Substitutions in a minibinder against a bacterial NTP pyrophosphohydrolase

The target is a bacterial NTP pyrophosphohydrolase.

Target sequence: METRRSARLVIVDEDGRLLLFRYHDEHHAPFWATPGGELLPGESYLDAARRELREETGLNLQIGRLVEERDAVYAVARSTPARWLETYFLVHAPAQPAIRRDGWTEEENATITDWKWWRAEEMREQPACVFKPEWLPALLERLRS

Starting binder sequence: MIKTYILEIDGIKAIVDIDVDDPDNFALEIDDDGAEEVLLKVLDALEEKFGVNFDEYREARKQ

All structures here are computer models, and the effects on binding are predicted by scoring them, not measured.

Trial 1 combines I15→V in the binder's second strand with D33→P in a loop, and the pair is superior to the start by the score. D33 sits near the like charge of target D71, whereas proline rests against that residue, plausibly relieving repulsion. Position 15 only grazes target K132 and E134 either way. The trial cannot separate the substitutions, and both enter the parent sequence, the running best.

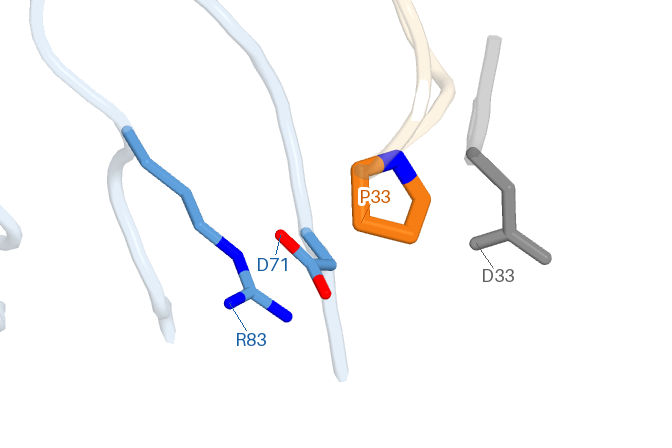
D33→P near target D71 and R83, with the old side chain gray, the new one orange and target residues blue. In every panel, a dashed line is a polar contact in that particular model; only those that persist from model to model count as bonds in the text.

Trial 2, A60→Q in the second helix, leaves the score about level. Alanine has no consistent contact and glutamine merely brushes target R78, apparently too little to matter. A60 stays.

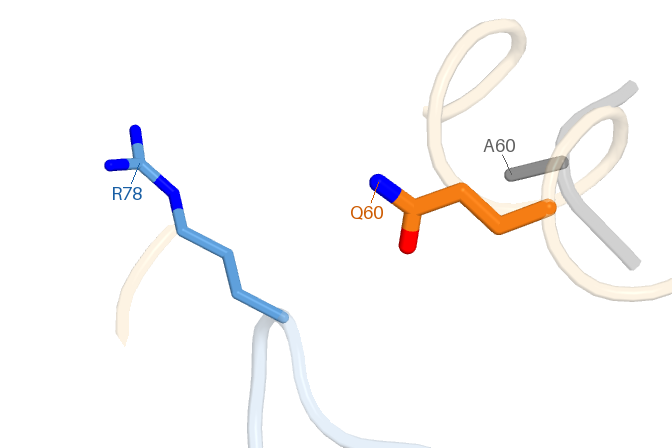
A60→Q with target R78.

Trial 3 makes Y57→L in the same helix and roughly ties with the parent sequence. Tyrosine lightly touches target A75, R78, S79 and P81, while leucine settles against A75 and P81. The closer nonpolar contact brings no evident advantage, and Y57 remains.

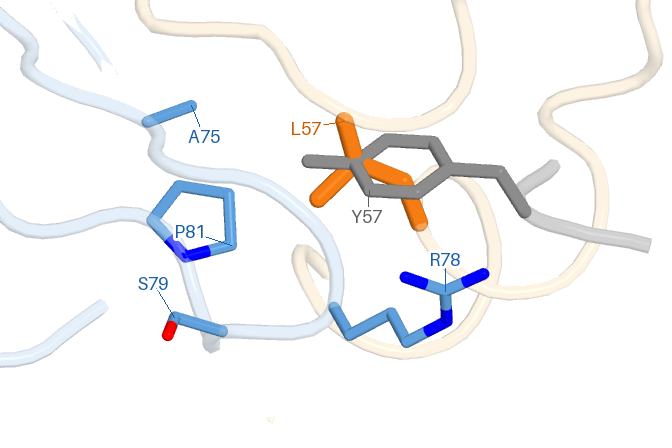
Y57→L among target A75, R78, S79 and P81.

Trial 4 pairs D17→E in the second strand with A27→V in the third, and is far inferior by the score. In the parent sequence both residues lie against target H28, and D17 also hydrogen-bonds to the backbone of target A29 and forms a salt bridge with K132. The variant cannot be placed reliably on the target. Two larger side chains may crowd H28, but neither can be blamed alone. Both are dropped.

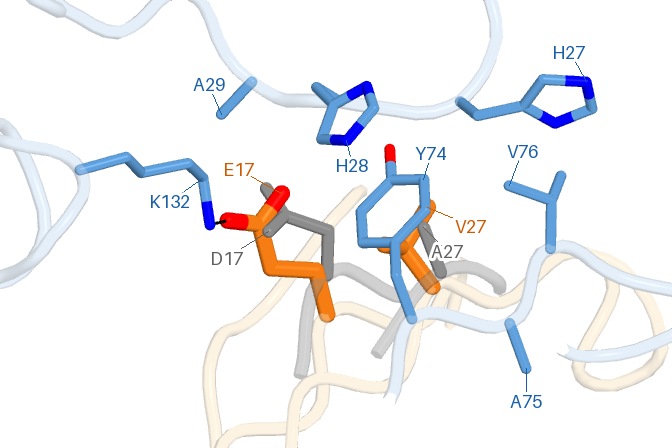
D17→E and A27→V with target residues including H28, A29, V76 and K132.

In trial 5, V15→R makes little difference to the score. Arginine reaches farther than valine, lying against target C129 and K132 and hydrogen-bonding to the backbone of C129 and F131. However, binder D17 loses its salt bridge to K132 and two other packing contacts disappear, so gains and losses may cancel. V15 stays.

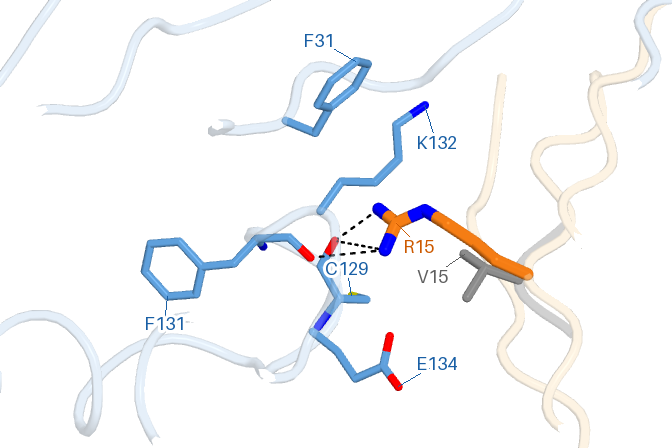
V15→R with target F31, C129, F131, K132 and E134.

Trial 6, N25→Q in the loop before the third strand, scores on a par with the parent sequence and is not kept. Asparagine hydrogen-bonds to target H27 and the E26 backbone, while glutamine only skims target A77. Those bonds seem dispensable, perhaps because water can replace them.

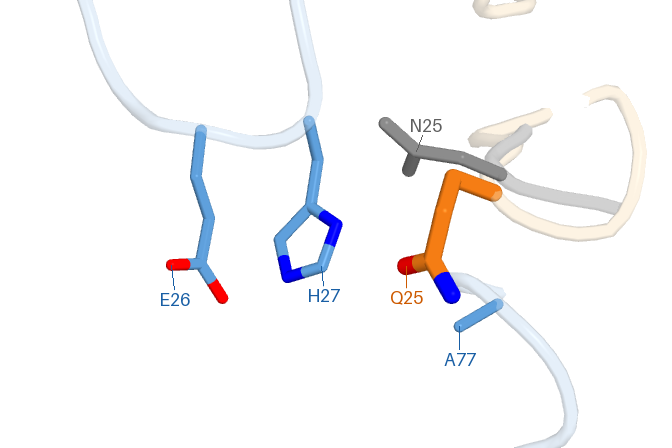
N25→Q near target E26, H27 and A77.

Trial 7 tries P33→N, and the score hardly moves. Asparagine contacts target D71 as proline does, which suggests that being uncharged matters more here than having a rigid ring. P33 remains.

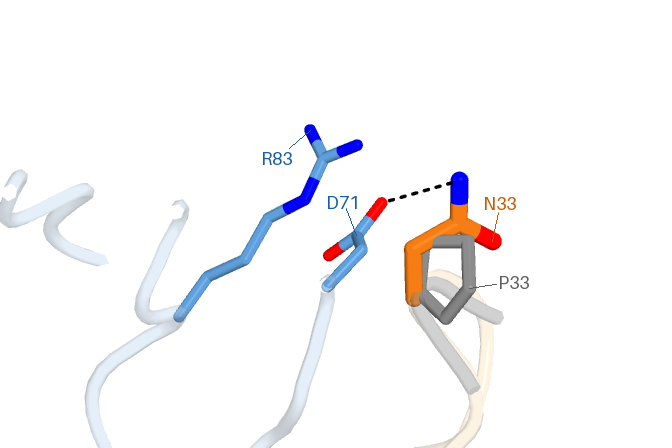
P33→N near target D71 and R83.

Trial 8, L28→I in the third strand, is superior by the score and joins the parent sequence. The backbone hydrogen bond to target A75 persists, although the residue's own packing there is lost. Elsewhere, binder F26 now meets target V76, binder L39 meets A75, and binder Y57 hydrogen-bonds to the V76 backbone. Beta-branched isoleucine favors strand geometry, so it may help seat its neighbors along the target's strand.

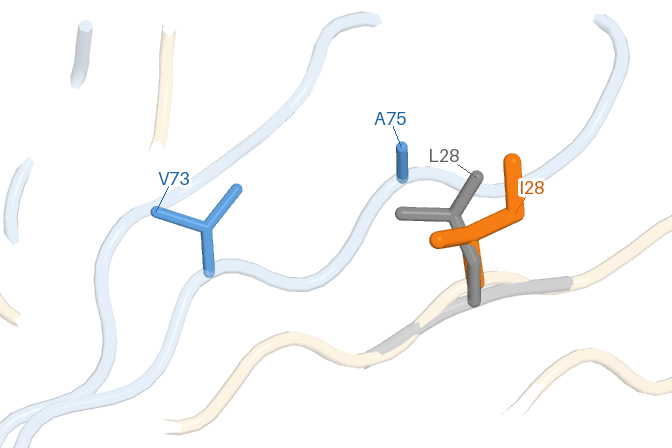
L28→I beside target V73 and A75.

With V15→H, trial 9 comes out about even by the score. Histidine lies against target C129 and K132 and hydrogen-bonds to the latter, which valine scarcely reaches. As with arginine, extra contacts here do not improve predicted binding, and V15 stays.

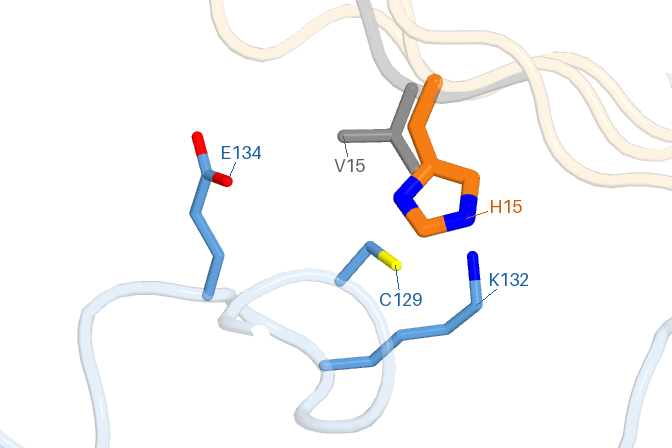
V15→H with target C129, K132 and E134.

Trial 10 puts I30→E in the third strand, and by the score it is far inferior. I30 pairs backbone to backbone with target V73, while the variant has no dependable bound arrangement. Glutamate has the same backbone groups, so the likely trouble is its side chain: a poorer strand former that adds negative charge near target D71 and may disturb the binder's own packing. I30 is retained.

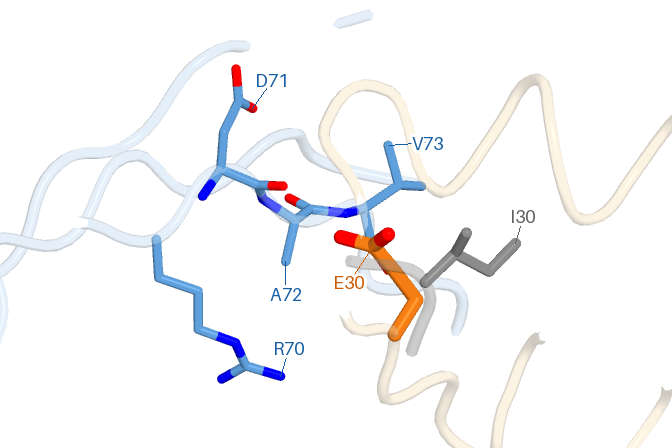
I30→E laid onto the parent sequence's pose, with target R70, D71, A72 and V73.

Trial 11 combines A27→H with Y57→L and proves far inferior by the score. Binder position 27 extends its contacts from target H28 to Y74 and V76, and binder D17 loses its bond to the target A29 backbone. Leucine keeps contact with target P81 but cannot make tyrosine's hydrogen bonds to the V76 and S79 backbone. Y57→L was neutral in trial 3, which points toward crowding at 27, but tyrosine lacked those bonds then, so both substitutions may contribute. Neither is kept.

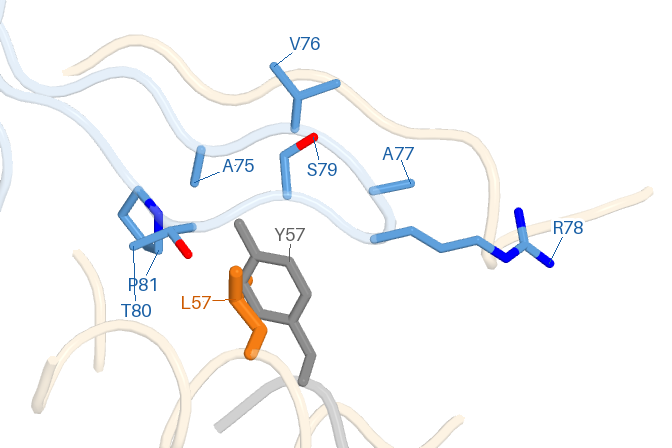
Y57→L beside the target stretch from A75 to P81.

Trial 12 takes D17→E alone, which is inferior by the score and is discarded. Glutamate preserves the contacts with target H28, A29 and K132, but binder I2 comes away from target H27 and A29, and binder T4 from target C129. The extra methylene may displace the neighboring first strand. The larger drop in trial 4 suggests that A27→V added harm there.

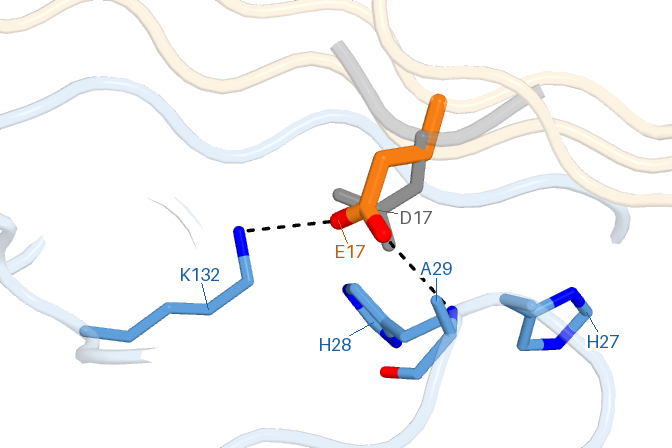
D17→E with target H27, H28, A29 and K132.

In trial 13, R61→M near the end of the second helix gives a design superior by the score, and it becomes the parent sequence. Both side chains rest on target P81, so the contacts do not explain the gain. An uncharged, hydrophobic side chain may simply suit the proline ring better.

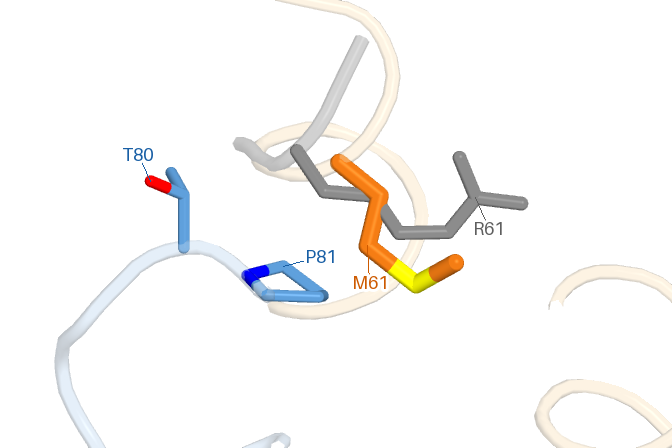
R61→M beside target T80 and P81.

Trial 14, D32→E in the loop after the third strand, is neutral by the score. Either residue bonds to target D71 backbone to backbone, which may be why side-chain length matters little. D32 stays.

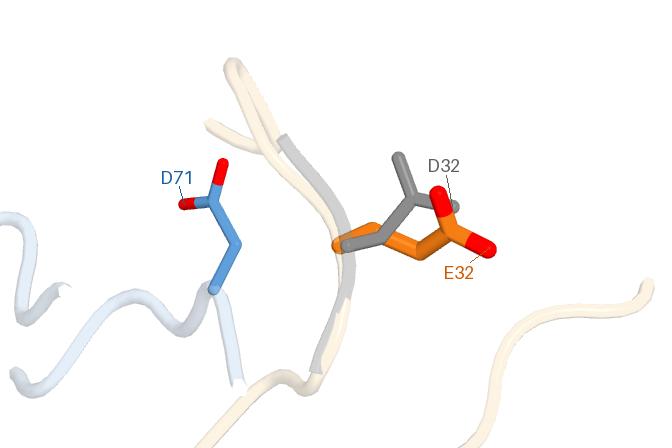
D32→E with target D71.

Trial 15 restores the starting residue with V15→I, and the score is essentially unchanged. Both side chains graze target K132 and E134, although binder D17 loses its salt bridge. V15 stays, but the tie suggests that the gain in trial 1 came mainly from D33→P.

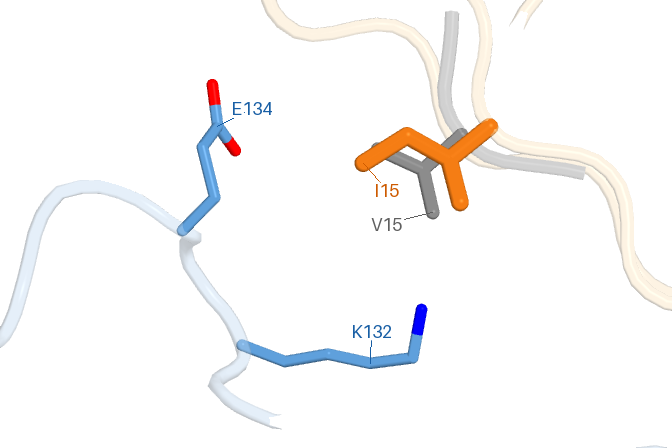
V15→I with target K132 and E134.

Trial 16 joins D32→E to A60→Q and scores much like the parent sequence. Position 32 gives up its backbone bond to target D71, while glutamine leans on target T80, which alanine hardly reaches. These effects may offset each other or both be small, and neither substitution is carried forward.

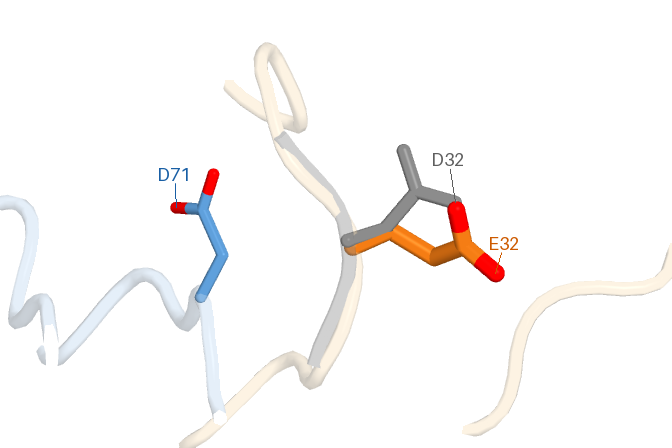
D32→E beside target D71.

Trial 17 makes A60→Q alone, with no real change in the score. Glutamine again firms up the contact with target T80, so that contact appears to be worth little. A60 remains.

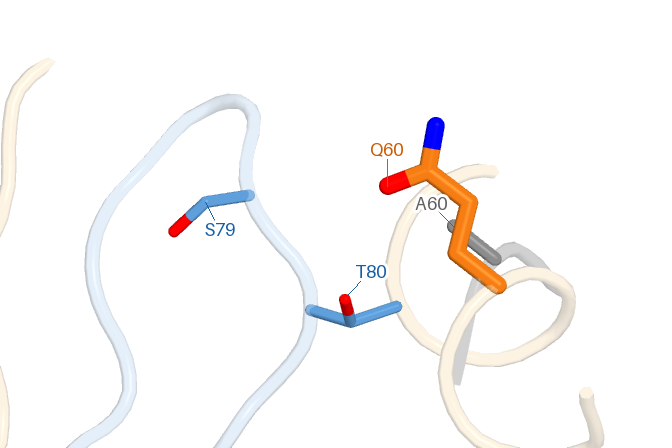
A60→Q beside target S79 and T80.

In trial 18, V15→I plus A60→Q is about equal by the score and is not kept. Position 15 stays at the fringe of target K132 and E134, binder D17 loses its salt bridge, and glutamine finds no lasting partner. That fits the indifference to each substitution separately.

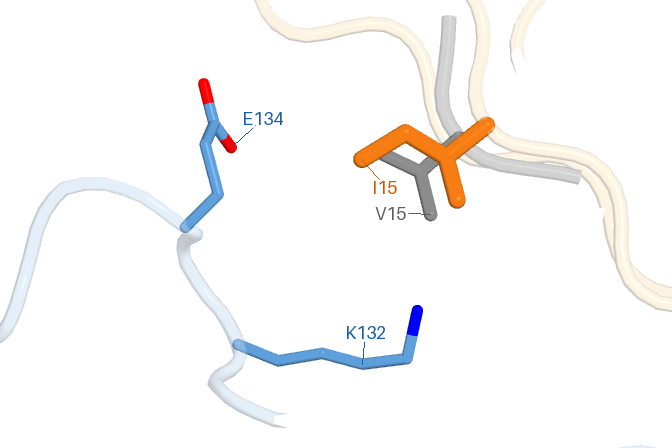
V15→I near target K132 and E134.

Trial 19 pairs V15→I with L43→F in the first helix; the result is superior by the score, and both are kept. L43 has no stable target contact, but phenylalanine reaches target A75, and binder F26 and I28 close in on it too. I15 now rests against target E134, while the D17 salt bridge is lost. Since V15→I alone was neutral in this same parent sequence, the likelier cause is the larger ring completing a hydrophobic cluster around A75, though the two could cooperate.

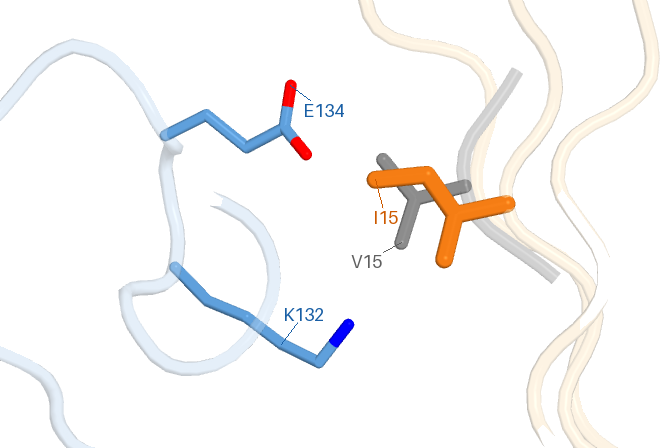
V15→I beside target K132 and E134.

The best design overall is that of trial 19, far superior to the start by the score and with a confidently predicted interface. It carries L28→I, D33→P, L43→F and R61→M, with position 15 back at isoleucine.

Final binder sequence: MIKTYILEIDGIKAIVDIDVDDPDNFAIEIDDPGAEEVLLKVFDALEEKFGVNFDEYREAMKQ

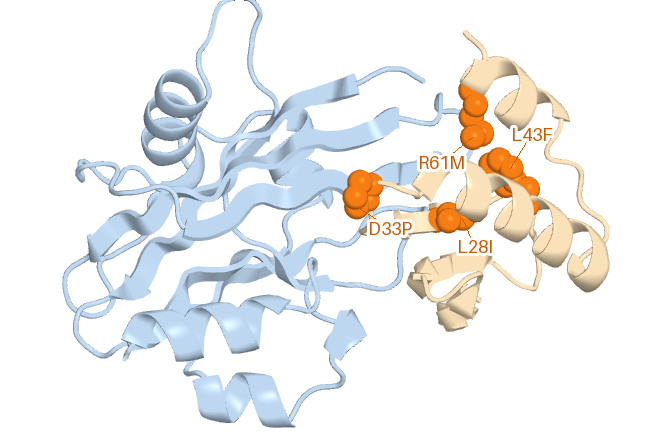
The whole final complex, with the target pale blue, the binder pale orange and side chains that differ from the start as orange spheres.

For this target, the predictions favor a binder strand paired along the target's own, with binder F26, I28, I30 and D32 making backbone hydrogen bonds to target A77, A75, V73 and D71, respectively. Isoleucine suits positions 28 and 30. Around that pairing they favor nonpolar cover, with binder L39 and an aromatic residue at 43 over target A75, and binder Y57 and a methionine at 61 against target P81.

Acidic side chains fit where they meet positive charge, as binder E29 and D31 do at target R70, although neither was varied. Position 33, next to target D71, appears better uncharged. Near target H28 the predictions favor short side chains, aspartate at binder position 17 and probably alanine at 27. They argue against glutamate at 17 or 30 and, less certainly, bulk at 27, while extra contacts from positions 15 and 60 offer little predicted benefit on their own.